# Side-chain changes in a minibinder for a DUF371 domain-containing protein

A surface crowded with both acidic and basic side chains poses a problem of placement, since a charge that suits one patch can be repelled by the next. The site considered here, on a DUF371 domain-containing protein from a Candidatus Woesearchaeota archaeon, is such a surface, built from loops and strands. A 71-residue minibinder meets it with its first helix. All structures and binding outcomes below come from computation, and none has been measured.

Target sequence: MDKTKHKIQFIAHGHENLLATHPRTFEFTKDKHLTKQGDCIIGVSATFDIDEIKKLGLKDNQKILIEISCNEKSDEITAYYNVGFTNNHEMVIRITDYKDQRTFAVKADKSSLEINRELVEMMKDDKNKIDVLIEKSYL

Starting binder: QQQKELERILDYALDMLYDAQHDFLRFIQKQEQEGEGYGKHKNRYERVSELFEELIQKLTKLLQMLRQQNQ

The predicted pose of the binder on its target:
């Protein structure tokens, strides 16, 4: 069995209504649709899989690095994993320590509003793929 | 110490309120896509959305005031 899967990797897609202006969270959703009122969503049609995430065996409050890239623009967010994450449709990252079953990670150093604006501009095109890589933080 | 616990509770309330607003908006979007009787209740849905915004603004201000007292 190959042990190189010590990280979470998935894709999402851009959307013309993607604003990324929520002051407390950002989110990936498996929904295809997005209106401008969904200002925490930074990727639609996301391909994450709860079963694959749980197989990694991350411990509660494990410090993680979330790397987001689209069309050669990128950003990095640090946060702390929530072992209670069980939602296979929405993945929410929060700057606070509030946890529910949709909460993938807490104590993030960036919300939607603080994500690099050049990256967000690339995310507004629904033809663009958004690459997400999540791994343990060594710092 | 008691004031820091109040700040934490209020901060959680804000997270829950933003989540409720998000879920409400997604519900309305789904009803519109399915062609259900959304239009006959449009004014009520707009009113609920306005209440979410007002509550968020008031609780955000309250949290700011509590943080100023702790400085």

Each round changes the baseline, meaning the best design so far. Changed residues always belong to the binder.

## Round 1: Y18->P

Y18, which rests against target H22 and R24, becomes proline. The predicted effect is negative, and the baseline stands. No reliable bound arrangement emerges. Proline removes the aromatic ring and cannot donate a backbone hydrogen bond, so it probably costs both packing and helix regularity.

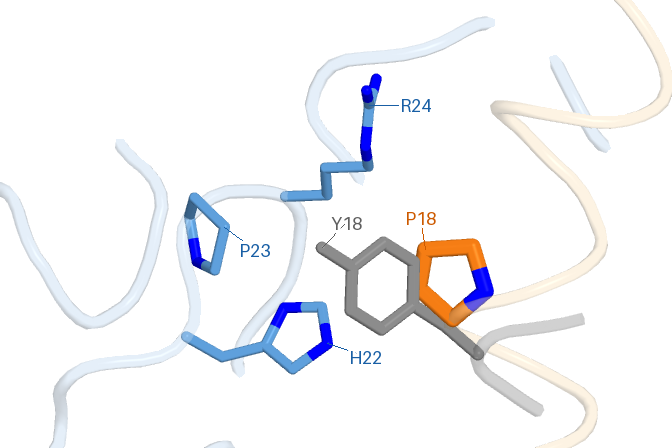
Y18->P beside target H22, P23 and R24, with the old side chain gray, the new one orange and target residues blue. Only one of the repeated predictions is pictured each time, with dashes for its possible hydrogen bonds; the text follows the consensus of the predictions, so the two can differ.

## Round 2: Q21->R

Q21 has no consistent partner on the target. Arginine here has a large positive predicted effect and enters the baseline. It forms a salt bridge with target D39, while binder R26 gains packing against target I41. The longer, positively charged side chain apparently reaches an acid that glutamine left unused.

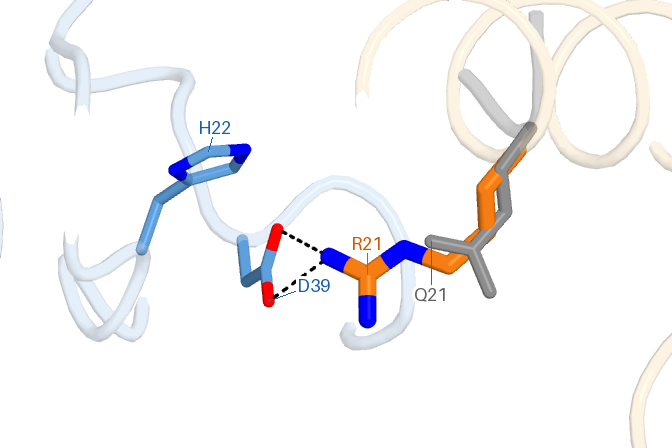
Q21->R with target H22 and D39.

## Round 3: D19->Q

D19 forms salt bridges with target R94 and R102 but also lies near the like charge of target D100. The predicted effect of glutamine is neutral, so D19 stays. Q19 hydrogen-bonds to R94 and packs against R102, and binder Y12 loses touch with target D97. Relief from repulsion may offset the lost salt bridges.

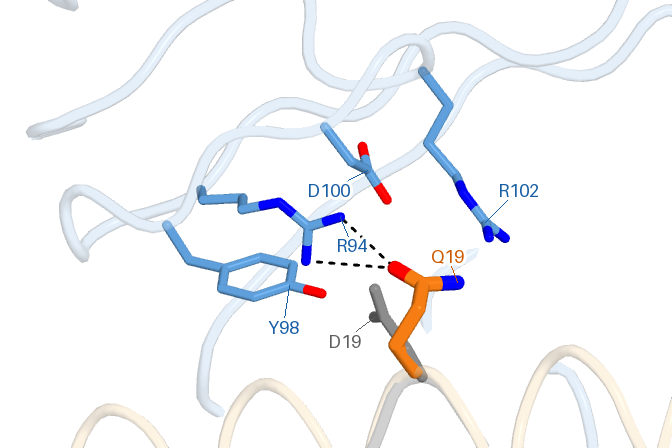
D19->Q among target R94, Y98, D100 and R102.

## Round 4: R26->E

This change reverses the charge of R26, which pairs with target D31, hydrogen-bonds to the backbone of target H33 and packs against target I41. The predicted effect is negative, and arginine is kept. E26 puts an acid beside D31, probably turning attraction into repulsion. Binder H22 also loses its hydrogen bond to target E27 and its packing against target C40 and I41.

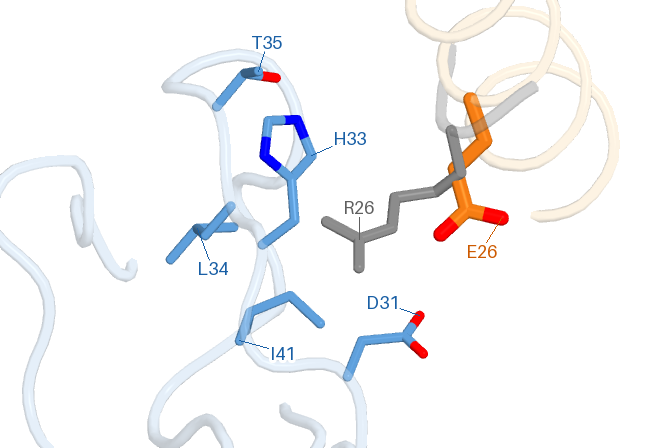
R26->E with target D31, H33, L34, T35 and I41.

## Round 5: D23->W

D23 forms a salt bridge with target R102 while sitting close to the acidic target E90. Tryptophan has a negative predicted effect and is dropped. The ring only grazes R102, and binder H22 trades target E27, C40 and I41 for packing against R102. The salt bridge seems worth more than escaping E90.

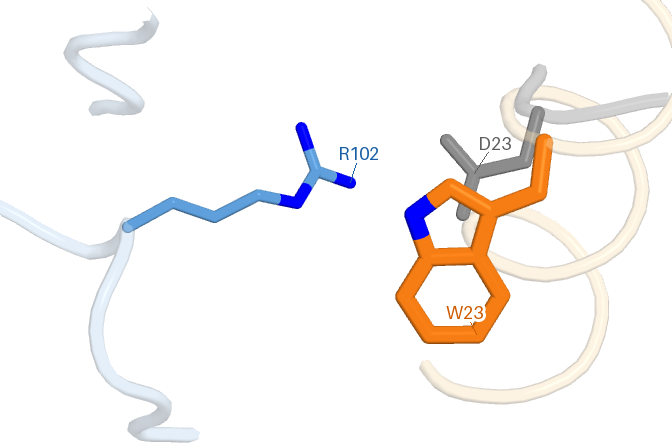
D23->W beside target R102.

## Round 6: Y12->A

Y12 hydrogen-bonds to target D97 and packs against both D97 and target Y98. Trimming it to alanine is neutral in the prediction, and the baseline keeps tyrosine. A12 makes no lasting contact, which suggests that the ring's interactions contribute little.

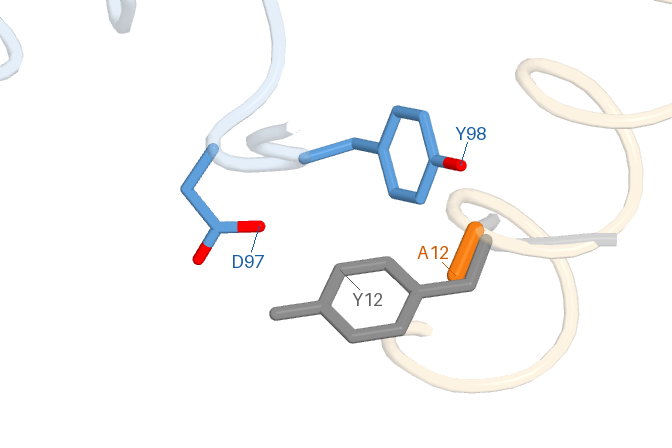
Y12->A near target D97 and Y98.

## Round 7: L14->W/L25->H

L14 lies against target R24, and L25 against target Q37. Replacing both has a strongly negative predicted effect, and neither change is retained. The binder can no longer be placed with confidence. Tryptophan may crowd R24, or histidine may pack poorly on Q37, but the paired change cannot separate these explanations.

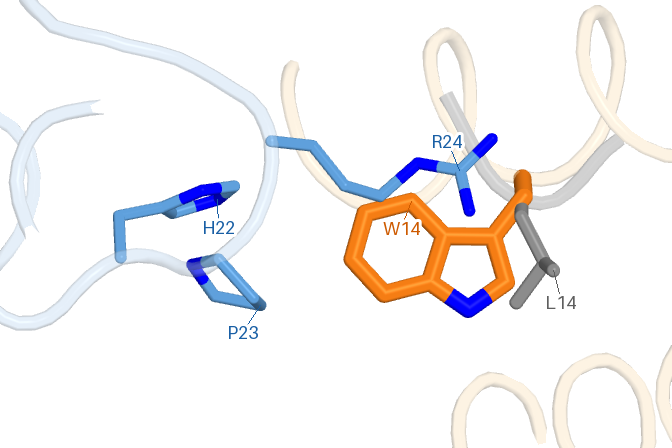
L14->W with target H22, P23 and R24.

## Round 8: D15->N/D19->S

D15 forms a salt bridge with target R24, hydrogen-bonds to target T96 and packs against T96 and Y98, while D19 pairs with target R94 and R102. The predicted effect of neutralizing both is large and negative, so both acids remain. No dependable binding mode is found. Since D19->Q was tolerated, losing the charge at 15 is a plausible cause, although serine's short reach or the combined loss could also be responsible.

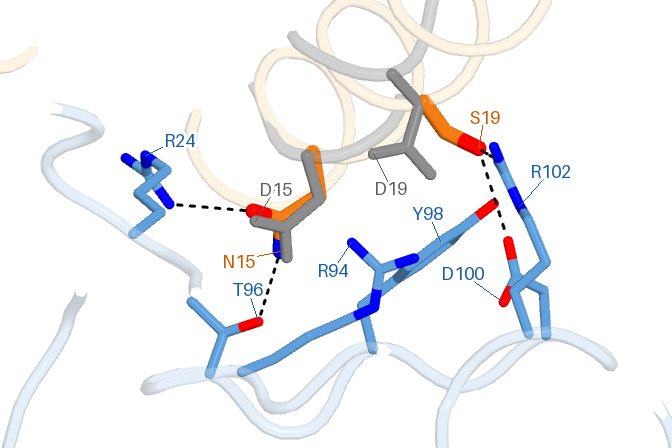
D15->N/D19->S facing target R24, R94, T96, Y98, D100 and R102.

## Round 9: D23->N

Asparagine keeps the size of D23 but removes the charge that pairs with target R102. Its predicted effect is negative, leaving the baseline as it was. N23 finds no steady partner, and binder H22 again leaves target E27, C40 and I41, this time hydrogen-bonding to R102. Both a bulky and a similarly sized replacement fare worse, which points to the charge itself.

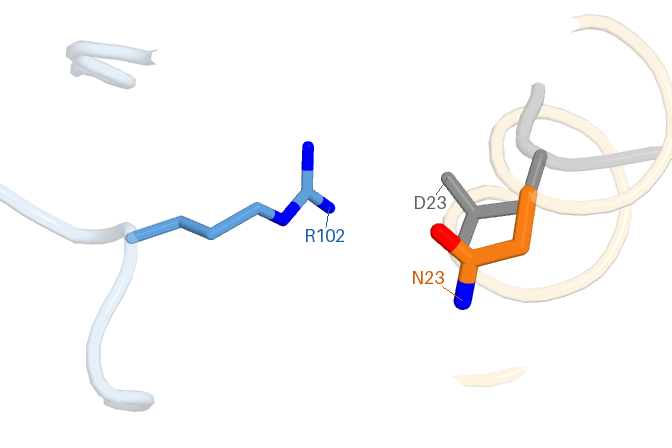
D23->N beside target R102.

## Round 10: R26->N

R26, in contact with target D31, H33 and I41, becomes a short, neutral amide. The prediction shows a negative effect, and R26 stays. N26 holds no consistent contact, binder H22 loses its bond to target E27, and binder Y12 leaves target D97. Repulsion therefore seems only part of the glutamate result, since removing arginine is costly even without it.

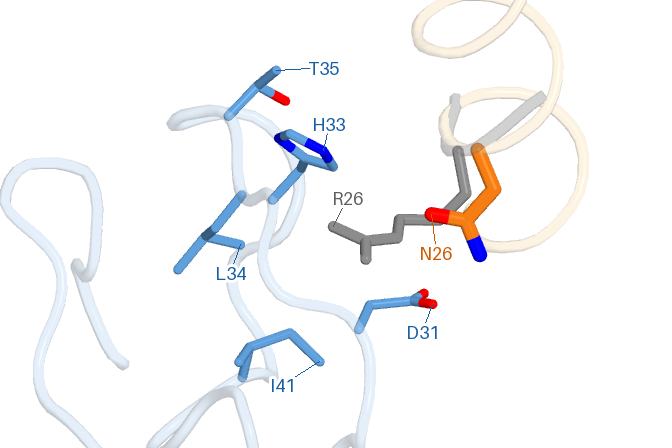
R26->N with target D31, H33, L34, T35 and I41.

## Round 11: L25->Y

L25 packs against target Q37. With tyrosine the predicted effect is positive, and the change is carried forward. Y25 has the same partner, while binder Y12 loses its contacts with target D97. A broad ring may cover the glutamine better, though the contacts alone do not explain the gain.

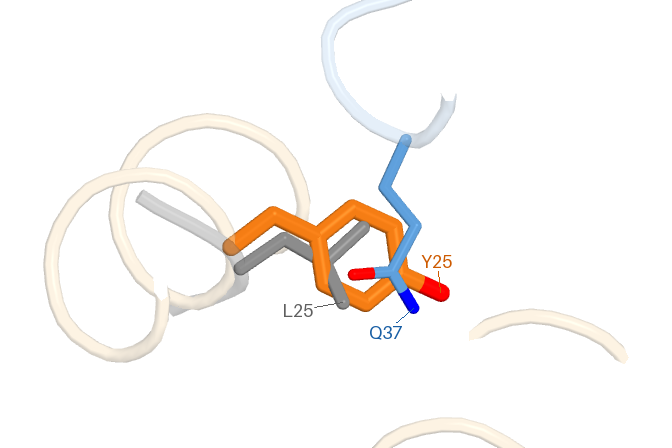
L25->Y against target Q37.

## Round 12: L14->V

L14, which packs against target R24, is shortened to valine. The predicted effect is neutral, and leucine remains. V14 still touches R24, and binder Y12 regains target D97. A smaller nonpolar side chain appears sufficient here.

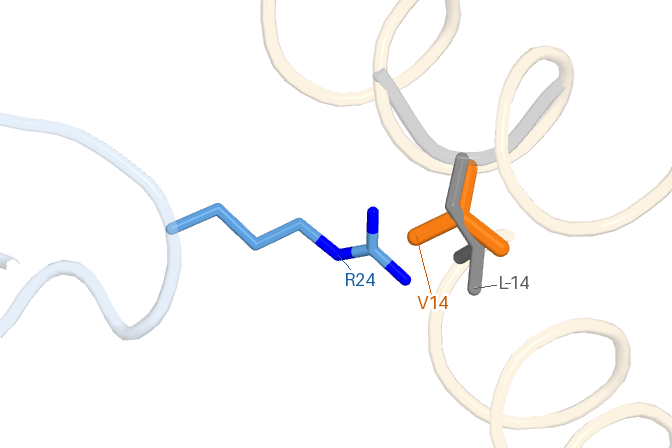
L14->V against target R24.

## Round 13: R8->K

R8 makes no persistent contact with the target. Lysine is essentially neutral in the prediction and is not adopted. K8 does form a salt bridge with target D97, but such a pair at the edge of the interface may be too exposed to water to add much.

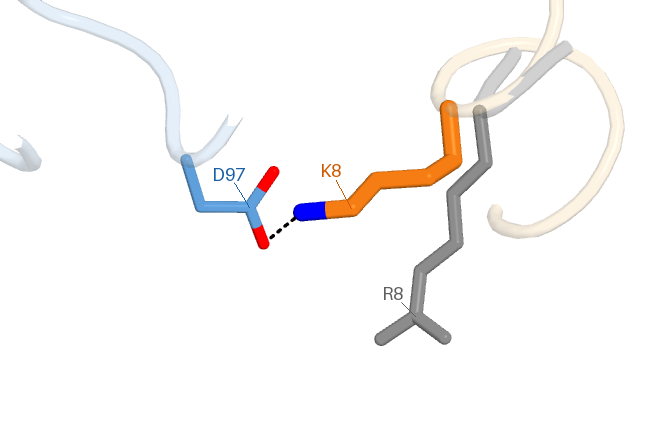
R8->K near target D97.

## Round 14: Y18->D

In this baseline, Y18 packs against target H22, P23 and R24. Aspartate has a large negative predicted effect and is discarded. The complex cannot be modelled with confidence, despite the prospect of an acid pairing with R24. Together with proline, this suggests that the position needs a broad packing surface.

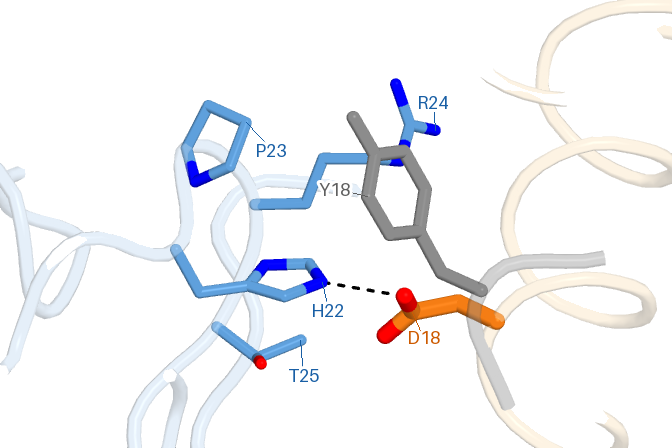
Y18->D with target H22, P23, R24 and T25.

## Round 15: D15->E/Q29->M

D15 engages target R24, T96 and Y98. Q29 packs against target H33, L34 and T35 and hydrogen-bonds to the T35 backbone. Together the changes have a positive predicted effect, and both join the baseline.

E15 keeps the earlier contacts and adds a salt bridge to target R94. M29 gives up the hydrogen bond but extends its packing to target D31. Binder K30 now pairs with D31, and binder R26 exchanges target H33 and I41 for a salt bridge with target E90, while binder H22 also leaves I41. Either the longer acid or the nonpolar packing could explain the gain.

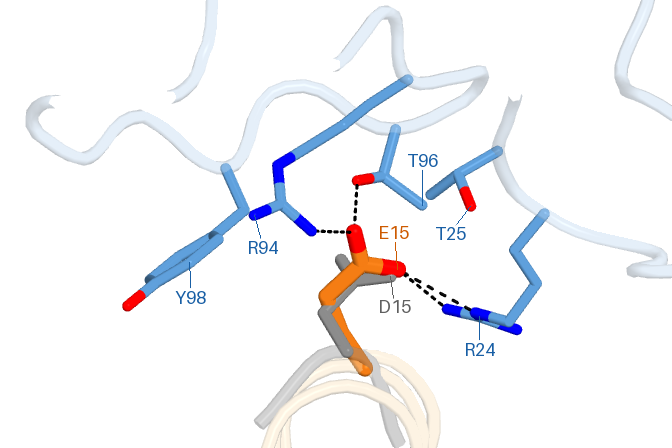
D15->E with target R24, T25, R94, T96 and Y98.

## Round 16: E15->D/R26->K

E15 bridges target R24 and R94, and R26 bridges target D31 and E90. Although both changes preserve charge, their predicted effect is negative and the baseline holds. D15 loses R94, K26 keeps only E90, and binder M29 and K30 both lose D31. Lysine may be unable to span two acids as arginine's broad guanidinium group does, but this round alone cannot assign the loss.

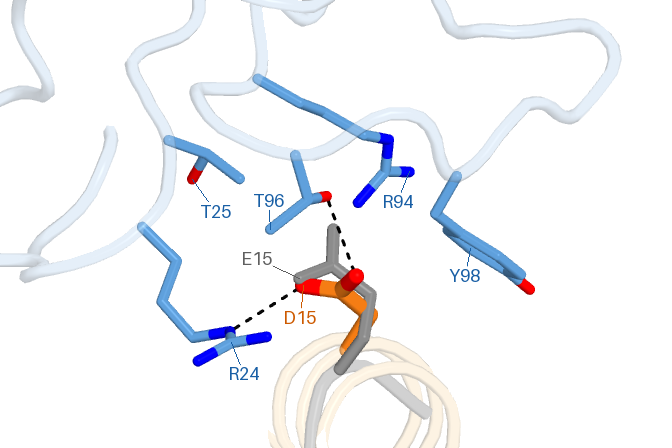
E15->D, made together with R26->K, shown with target R24, T25, R94, T96 and Y98.

## Round 17: E15->D

E15, paired with target R24 and R94, is now shortened on its own. The predicted effect is neutral, and E15 stays. D15 loses R94 but retains target R24, T96 and Y98. The extra salt bridge thus appears dispensable, which implicates R26->K in the round 16 loss and Q29->M in the round 15 gain.

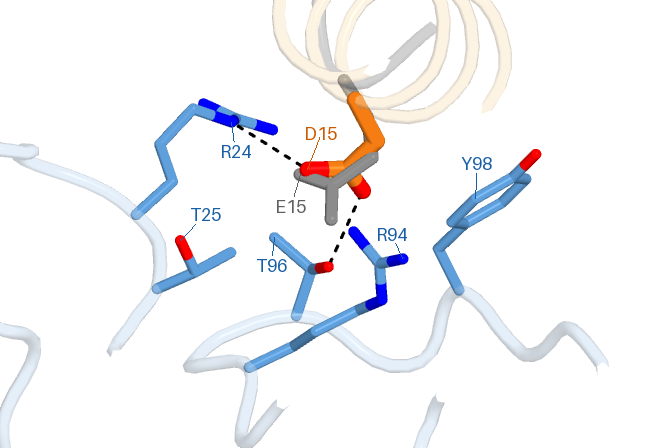
E15->D alone, with target R24, T25, R94, T96 and Y98.

## The resulting design and what the target favors

The best design is the round 15 baseline, carrying D15->E/Q21->R/L25->Y/Q29->M. Its interface is modelled with confidence, and the predicted effect relative to the start is large and positive.

Final binder: QQQKELERILDYALEMLYDARHDFYRFIMKQEQEGEGYGKHKNRYERVSELFEELIQKLTKLLQMLRQQNQ

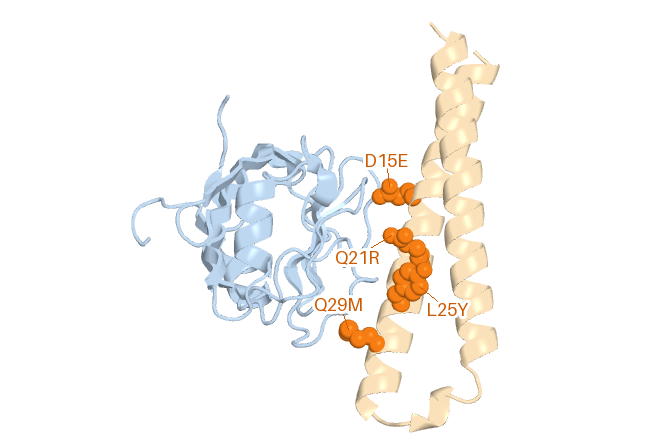
The whole complex, with the target pale blue, the binder pale orange and side chains that differ from the start as orange spheres.

The predictions favor a helix whose charges match the target patch by patch. Binder position 15 takes either acid against target R24, and position 23 prefers aspartate against target R102. Position 19, beside the same arginine cluster, tolerates glutamine. The target's acids are best met by arginines, at 21 for D39 and at 26 for D31 and E90.

Among these charges, the favored packing groups are tyrosine at 18 on the target's H22 to R24 loop, tyrosine at 25 on target Q37, and probably methionine at 29 along target D31 to T35. Position 14 accepts leucine or valine, and contacts from 8 and 12 to target D97 appear to matter little.

The predictions disfavor proline or aspartate at 18, loss of the acid at 23, and glutamate, asparagine or probably lysine at 26. They also weigh heavily against D15->N/D19->S and L14->W/L25->H, though only as pairs.